Q: The target is a low molecular weight protein arginine phosphatase from Clostridia.

Target sequence: MKTILFVCTGNTCRSSMAEAILISILKENNAAEKIKVISAGTGAFSGDHASPNSIKVMEEKGIDISGHRSTLLSRELIDEAAIILTMTQNHKRNVLRLAPDAAEKVFTLKEFSYGDDVDLNERNDILDPFGHSIEVYKSCRDEIEEALRRAWEKRYFKFCVE

Starting minibinder: NEEEEIRRKYLVYYIRKFAEELGKEVPEDLEEKSEEELVKILAELLKDHPEQLLRIDADSVIQEKIAEAFERLVERGVSSELYEEFKQ

Predicted structure:
């Protein structure tokens, strides 16, 4: 069983939502036992809950992340992962600073999900909703979901099931 | 403005989290302080832990301000007094 690791800064907003959204997609497709999904933060304070706004916007999608506890990114987690999906280019650089030998398996979520599609978003980053309104959190959630569903439909996770 | 308010929220968040991790106290009125004051408080809090700056993955404006405050603290050697002042 291969592991997918999502990375943001605090592991209380973007990457916690990404983890839960992918788990939900896997369940919808009877694949939840084939792929392990985890998340971490480059500057996480381990043991923190997901942010209240993240919990609320995920609840609106029927996904409960109130049990989420943040994890600080480590070499051990990077080594365990078959694929590492970061929310931003800066997060990707930070992963590679900690583990330069991981370059072949680290992508931003958007570059992974949109591949060679020339119709990319203005930026490859999923921007931090921290400090913004709940509508920004909803927009962030939906942007993450759209990317993950595209990656699933395009079979970009196929290496994790073989 | 809105950008400054978001930066202040980042600074307050980091100050509280690092202070908790380090077992240190923070001023009661932390959220009422200016961005400049918050940067100085965070820099003072992390003066003996410069590697922790790598965990602050905020926009470049915050990182530049923190690095600048760190540089000033090293040059002046005035860290505990500044933190005490902001606690009031």
């Amino acid at each position: 069983m291969k592991t997918i690791l999502f990375v943001c800064t605090g592991n209380t907003c973007r990457s916690s939502m990404a983890e839960a959204i992918l788990i939900s997609i896997l369940k919808e497709n009877n694949a939840a036992e084939k792929i392990k999904v985890i998340s971490a933060g480059t500057g996480a304070f381990s043991g923190d809950h997901a942010s209240p706004n993240s919990i609320k916007v995920m609840e609106e999608k029927g996904i409960d992340i109130s049990g989420h506890r943040s994890t600080l990114l480590s070499r051990e987690l990077i080594d365990e992962a078959a694929i590492i999906l970061t929310m931003t280019q800066n997060h990707k650089r930070n992963v590679l600073r900690l583990a330069p030998d991981a370059a072949e398996k680290v992508f931003t979520l958007k570059e992974f999900s949109y591949g060679d599609d020339v119709d990319l978003n203005e930026r490859n980053d999923i921007l931090d909703p921290f400090g913004h309104s709940i509508e920004v959190y909803k927009s962030c959630r939906d942007e993450i979901e759209e990317a993950l569903r595209r990656a699933w439909e395009k079979r970009y996770f196929k290496f994790c099931v073989e | 403005n809105e950008e400054e308010e978001i930066r202040r929220k980042y600074l307050v968040y980091y100050i509280r989290k690092f202070a908790e991790e380090l077992g240190k106290e923070v001023p009661e009125d932390l959220e009422e302080k200016s961005e400049e004051e918050l940067v100085k408080i965070l820099a003072e809090l992390l003066k003996d832990h410069p590697e922790q700056l790598l965990r602050i993955d905020a926009d470049s404006v915050i990182q530049e301000k923190i690095a600048e405050a760190f540089e000033r603290l090293v040059e002046r050697g005035v860290s505990s007094e500044l933190y005490e002042e902001f606690k009031q």

A: All structures and changes in binding here are computed from modelled interfaces, not measured.

Q: What does Glu2Leu/Ile6Lys/Tyr14Trp, in the binder's first helix, do?

A: Predicted affinity falls, so the starting design remains the template, the best design so far. Leu2 gives up Glu2's faint contact with target His132. Ile6 rests against target Gly131 and His132, whereas Lys6 keeps only His132. Trp14 retains Tyr14's contact with target Phe45 and also reaches Thr9 and Gly43, while binder Leu54 meets target Arg97. These gains apparently do not offset the costs, but no single edit can be blamed.

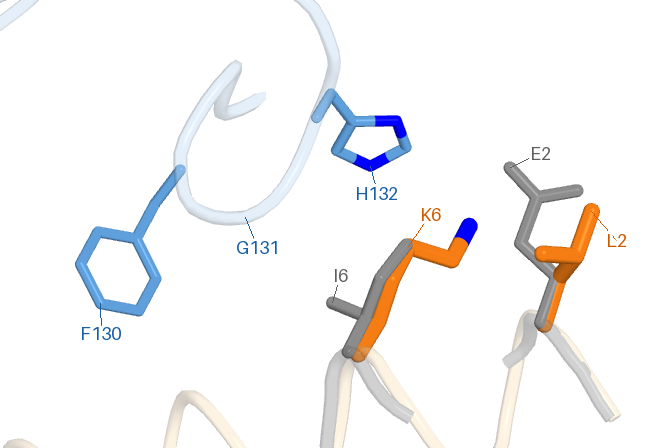
Ile6Lys and Glu2Leu near target Phe130, Gly131 and His132, with old side chains in gray, new ones in orange and target residues in blue. Throughout, dashed lines are the polar contacts of just the one model drawn; only those that persist from model to model count as bonds in the text.

Q: How does Arg55Gln, in helix 3, fare?

A: It is predicted to bind far worse. Binder Arg55 lies against target Gly43 and Phe45 and hydrogen-bonds to the backbone of Ala44. With glutamine, the binder cannot be placed reliably. A shorter, neutral side chain probably cannot fit this target loop as arginine does.

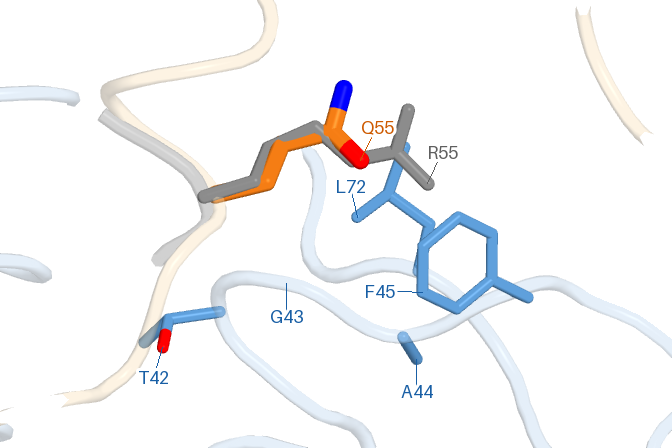
Arg55Gln overlaid on the template's pose, with target Thr42 to Phe45 and Leu72.

Q: What about Lys9Leu/Arg55Asn/Asp57Ser?

A: Predicted affinity decreases sharply, and the binding arrangement becomes uncertain. In the template, Lys9 in helix 1 hydrogen-bonds to the backbone of target Gly131, and the loop residue Asp57 to target Thr9, Asn90 and His91. Leucine's side chain cannot hydrogen-bond, and serine lacks aspartate's charge and reach. Losing Arg55 might suffice to explain the result, though this trial does not separate the edits.

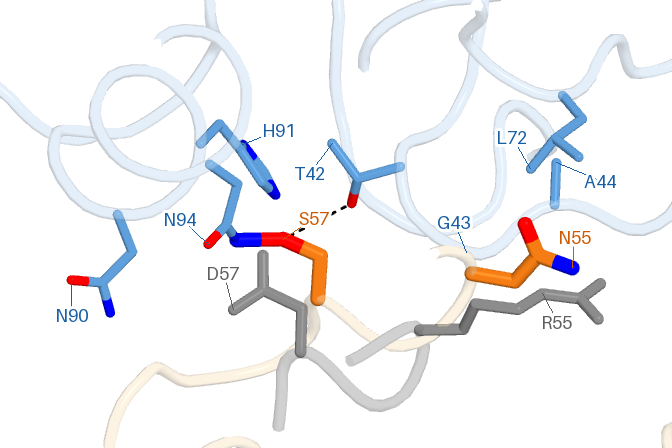
Asp57Ser and Arg55Asn, with target residues including Gly43, Ala44, Asn90 and His91.

Q: And Val61Gln, in a binder loop?

A: Predicted affinity rises greatly, and this becomes the template. Neither valine nor glutamine holds a consistent target contact here, so the effect may be indirect. Binder Ala58 now meets target Asn90. Binder Asp57 loses its hydrogen bond to that residue and gains a salt bridge with target Arg14, although it also approaches the negatively charged target Asp128. A polar residue at 61 may let the loop settle differently.

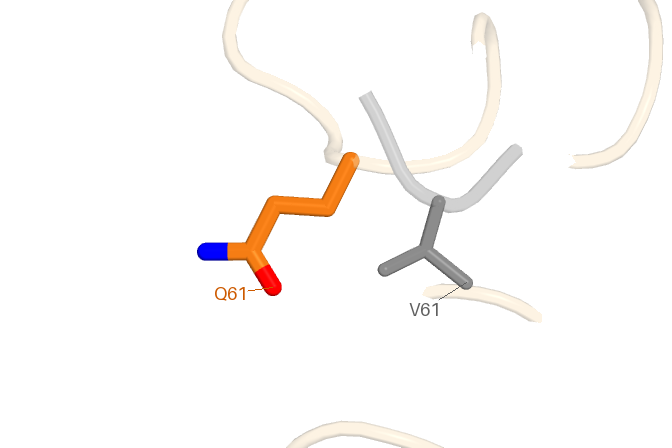
Val61Gln, with no target residue near enough to be drawn.

Q: What happens with Ile6Val/Tyr14Phe/Lys17Trp?

A: The design ranks far lower, with no dependable model of the complex. In the template, Lys17 in helix 1 lies against target Phe45 and forms a salt bridge with target Asp48. Tryptophan removes that charge and adds bulk, while valine shortens position 6 and phenylalanine removes the hydroxyl at 14. Any of these could contribute.

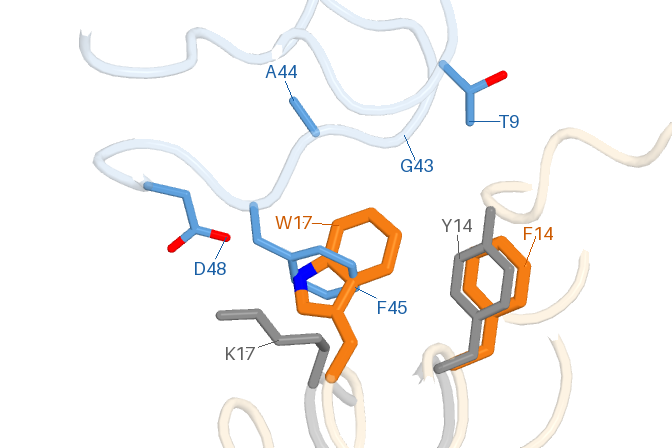
Lys17Trp and Tyr14Phe overlaid on the template's pose, with target Thr9, Gly43, Ala44, Phe45 and Asp48.

Q: How does Lys9Arg/Phe18Leu/Asp59Tyr compare with the template?

A: Predicted binding is greatly reduced. Arg9 keeps the hydrogen bond to target Gly131's backbone but loses Lys9's contact with target Phe130. Leu18, like Phe18, touches target Phe45. In the binder loop, Asp59 hydrogen-bonds to target Thr88 and Asn90, despite the like charge of target Asp125 nearby, whereas Tyr59 leans on target Thr9. Binder Ala58 also leaves target Asn90, while binder Tyr13 gains a hydrogen bond to target Asp48. The lost loop contacts may matter, but their share is not isolated.

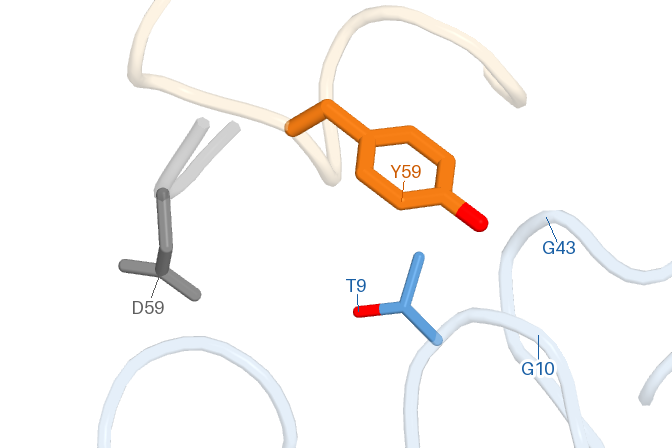
Asp59Tyr, with the old binder overlaid on the new pose beside target Thr9, Gly10 and Gly43.

Q: What does Asp57Ala do alone?

A: Predicted affinity falls steeply. Alanine loses aspartate's hydrogen bond to target Thr9 and its salt bridge with target Arg14, and only grazes target Arg97. Binder Arg55 also loses contact with target Gly43, and binder Asp59 with target Thr88, which suggests that Asp57 helps position its neighbours in this template.

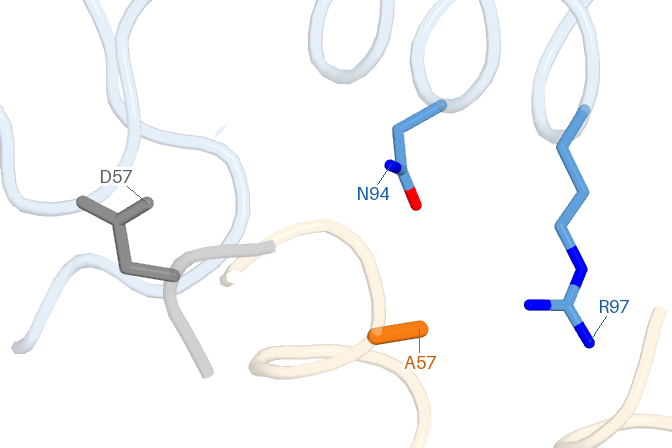
Asp57Ala, with the old binder overlaid on the new pose beside target Asn94 and Arg97.

Q: And Asp57Ile?

A: This too ranks far lower. Isoleucine loses the same polar contacts and merely brushes target Asn90 and Arg97. Binder Asp59 takes over the salt bridge with target Arg14 but comes near the like charge of target Asp128. Binder Ala58 trades its packing against target Asn90 for a backbone hydrogen bond, and binder Arg55 again leaves target Gly43. The rearrangement seems insufficient to replace the aspartate.

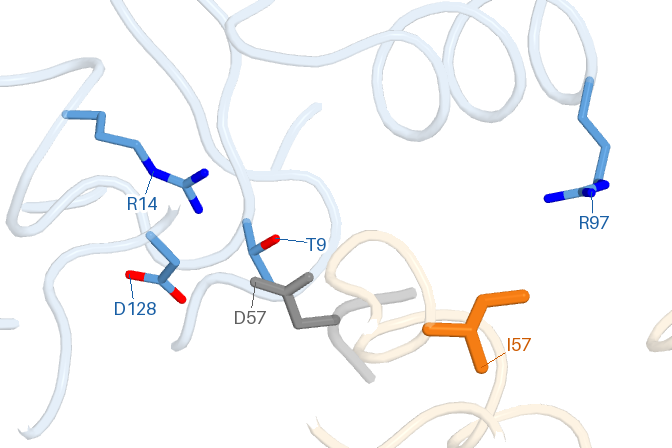
Asp57Ile, with target Thr9, Arg14, Arg97 and Asp128.

Q: What is the effect of Tyr10Trp, in helix 1?

A: Predicted affinity decreases. Tyr10 hydrogen-bonds to target Asp128 and sits against target Phe130. Tryptophan touches both but makes no such bond, so a polar partner for Asp128 appears more useful than a larger ring.

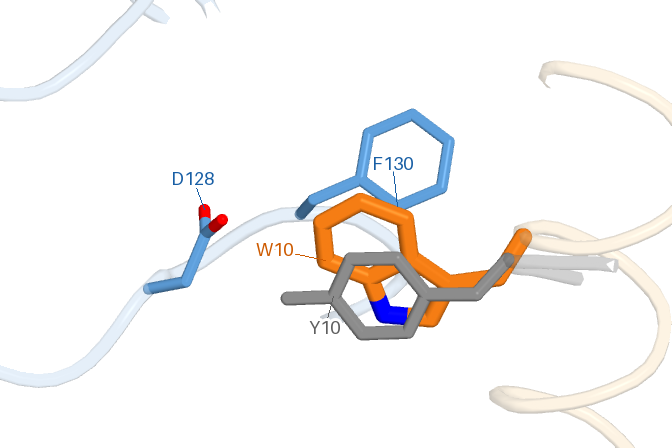
Tyr10Trp beside target Asp128 and Phe130.

Q: Where does Lys17Phe/Arg55Lys/Asp57Ser rank?

A: It ranks far lower, and the binder's placement is unreliable. Phe17 and Ser57 lack the charges behind the template's salt bridges to target Asp48 and Arg14. Lys55 stays positive but lacks arginine's flat guanidinium group. Because the edits come together, the trial cannot show whether lysine alone would serve at 55.

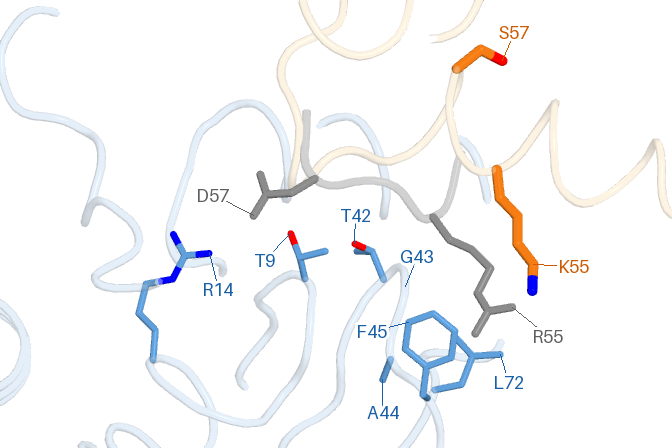
Arg55Lys and Asp57Ser overlaid on the template's pose, with target Thr9, Arg14, Thr42 to Phe45 and Leu72.

Q: What comes of Arg55Leu?

A: Predicted binding is strongly reduced, and no trustworthy complex emerges. Leucine offers a hydrophobic surface, but its side chain cannot reproduce arginine's hydrogen bond to target Ala44. Hydrophobicity alone seems inadequate here.

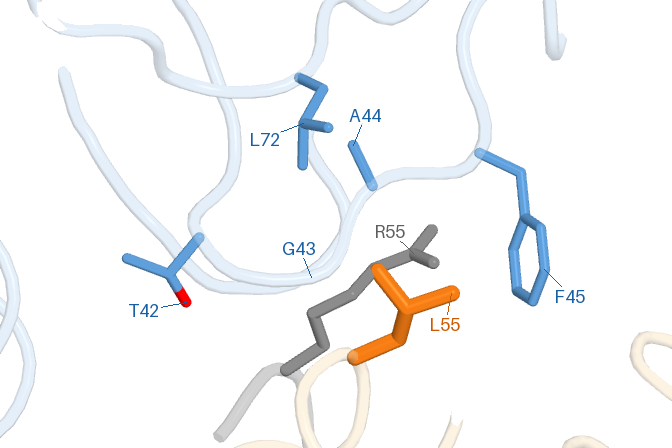
Arg55Leu, with target Thr42 to Phae45 and Leu72.

Q: And Arg55Thr?

A: It is also predicted to bind far worse, again without a reliable placement. Threonine can hydrogen-bond, but it is short and branched. Like glutamine and leucine, it probably lacks the combination of reach, charge and hydrogen-bond donors that suits arginine to the target loop around Ala44.

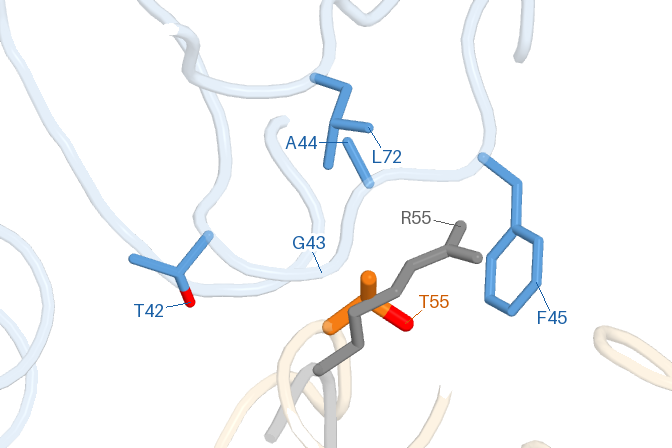
Arg55Thr overlaid on the template's pose, with target Thr42 to Phe45 and Leu72.

Q: How about Phe18Tyr, in helix 1?

A: Predicted affinity falls by a large margin. Both rings rest against target Phe45, so the contacts do not explain it. The added hydroxyl could be costly to bury, but that is conjecture.

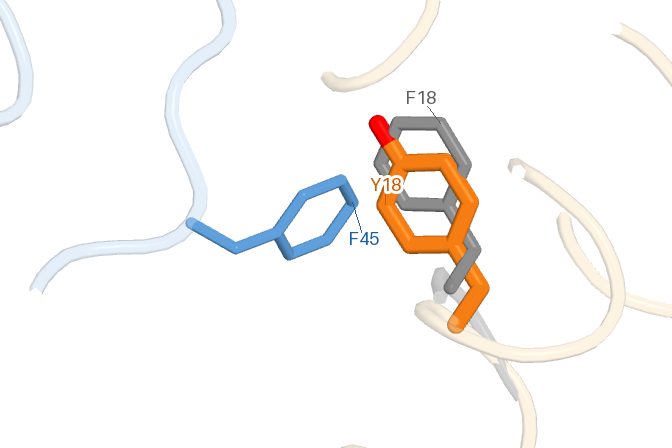
Phe18Tyr beside target Phe45.

Q: What does Tyr10Lys/Asp57Ile/Ala69Val do?

A: Predicted affinity increases, and all three edits join Val61Gln in the template. Lys10 replaces tyrosine's hydrogen bond to target Asp128 with a salt bridge and still lies against target Phe130. Ile57 gives up aspartate's contacts with target Thr9 and Arg14 and only skims Asn94 and Arg97, but it also removes a negative charge near Asp128. Position 69, in helix 4, has no lasting target contact before or after.

Elsewhere, binder Arg55's backbone gains hydrogen bonds to target Thr42 and the backbone of Gly43, and binder Ala58 meets target His91. Binder Lys9 lets go of target Gly131, and binder Asp59 loses its hydrogen bond to target Thr88. Since Asp57Ile alone ranks far lower, one or both accompanying edits compensate for it or change its effect. The Lys10 salt bridge is a plausible reason, but no trial isolates it.

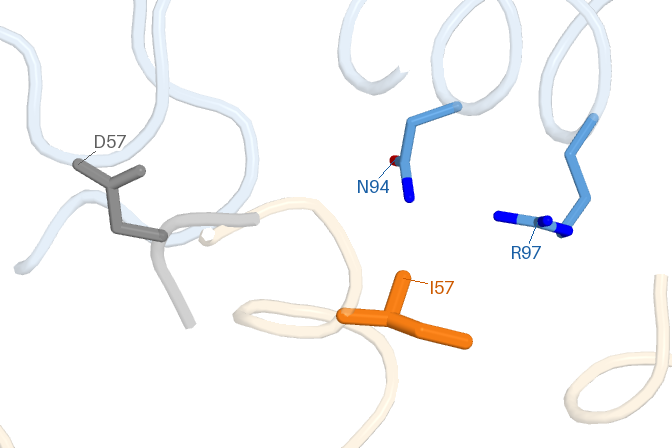
Asp57Ile, with the old binder overlaid on the new pose beside target Asn94 and Arg97.

Q: How does Phe18Leu fare on this template?

A: It is predicted to bind worse, so Phe18 stays. Leucine still touches target Phe45, but binder Arg55 loses its backbone hydrogen bond to target Thr42. Together with Phe18Tyr, this suggests that the site prefers a plain aromatic ring.

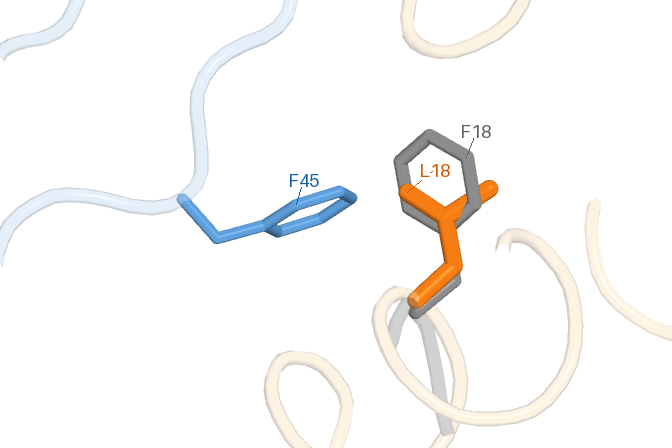
Phe18Leu beside target Phe45.

Q: Which design ranks highest overall?

A: The one carrying Tyr10Lys/Asp57Ile/Val61Gln/Ala69Val, which is predicted to bind far better than the start and has a confidently modelled interface.

Its sequence: NEEEEIRRKKLVYYIRKFAEELGKEVPEDLEEKSEEELVKILAELLKDHPEQLLRIIADSQIQEKIAEVFERLVERGVSSELYEEFKQ

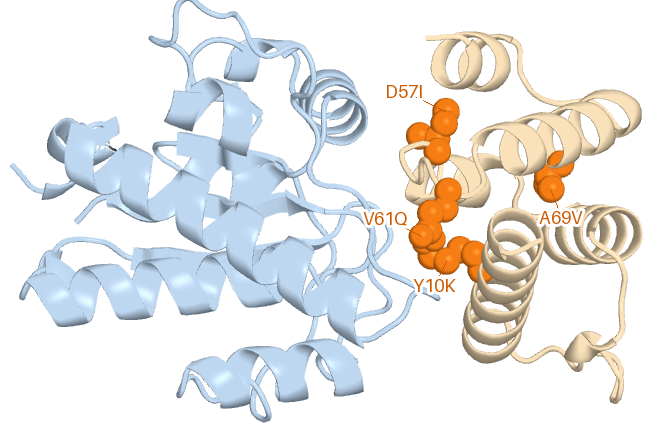
The whole final complex, with the target in pale blue, the binder in pale orange and side chains that differ from the start as orange spheres.

Q: What does this target want from a binder?

A: The predictions most clearly favor arginine at binder position 55, against the target loop from Thr42 to Phe45. They also favor surrounding target Phe45 with binder Tyr14, Lys17, Phe18 and Glu21, with Lys17 pairing with target Asp48. Of that group, only Phe18 is tested by single edits.

Along the target loop from Asp128 to His132, the best design places a hydrophobic Ile6 against Gly131 and His132, and a positive Lys10 beside Asp128 and Phe130. Glutamine is strongly favored over valine at binder position 61, and in the final model it hydrogen-bonds to the backbone of target Asp128 and Phe130.

The predictions disfavor replacing binder Arg55, putting tyrosine or leucine at 18, and putting tryptophan at 10. Position 57 depends on context: aspartate is favored over alanine or isoleucine as single edits, and isoleucine ranks higher only in the design that also carries Lys10 and Val69.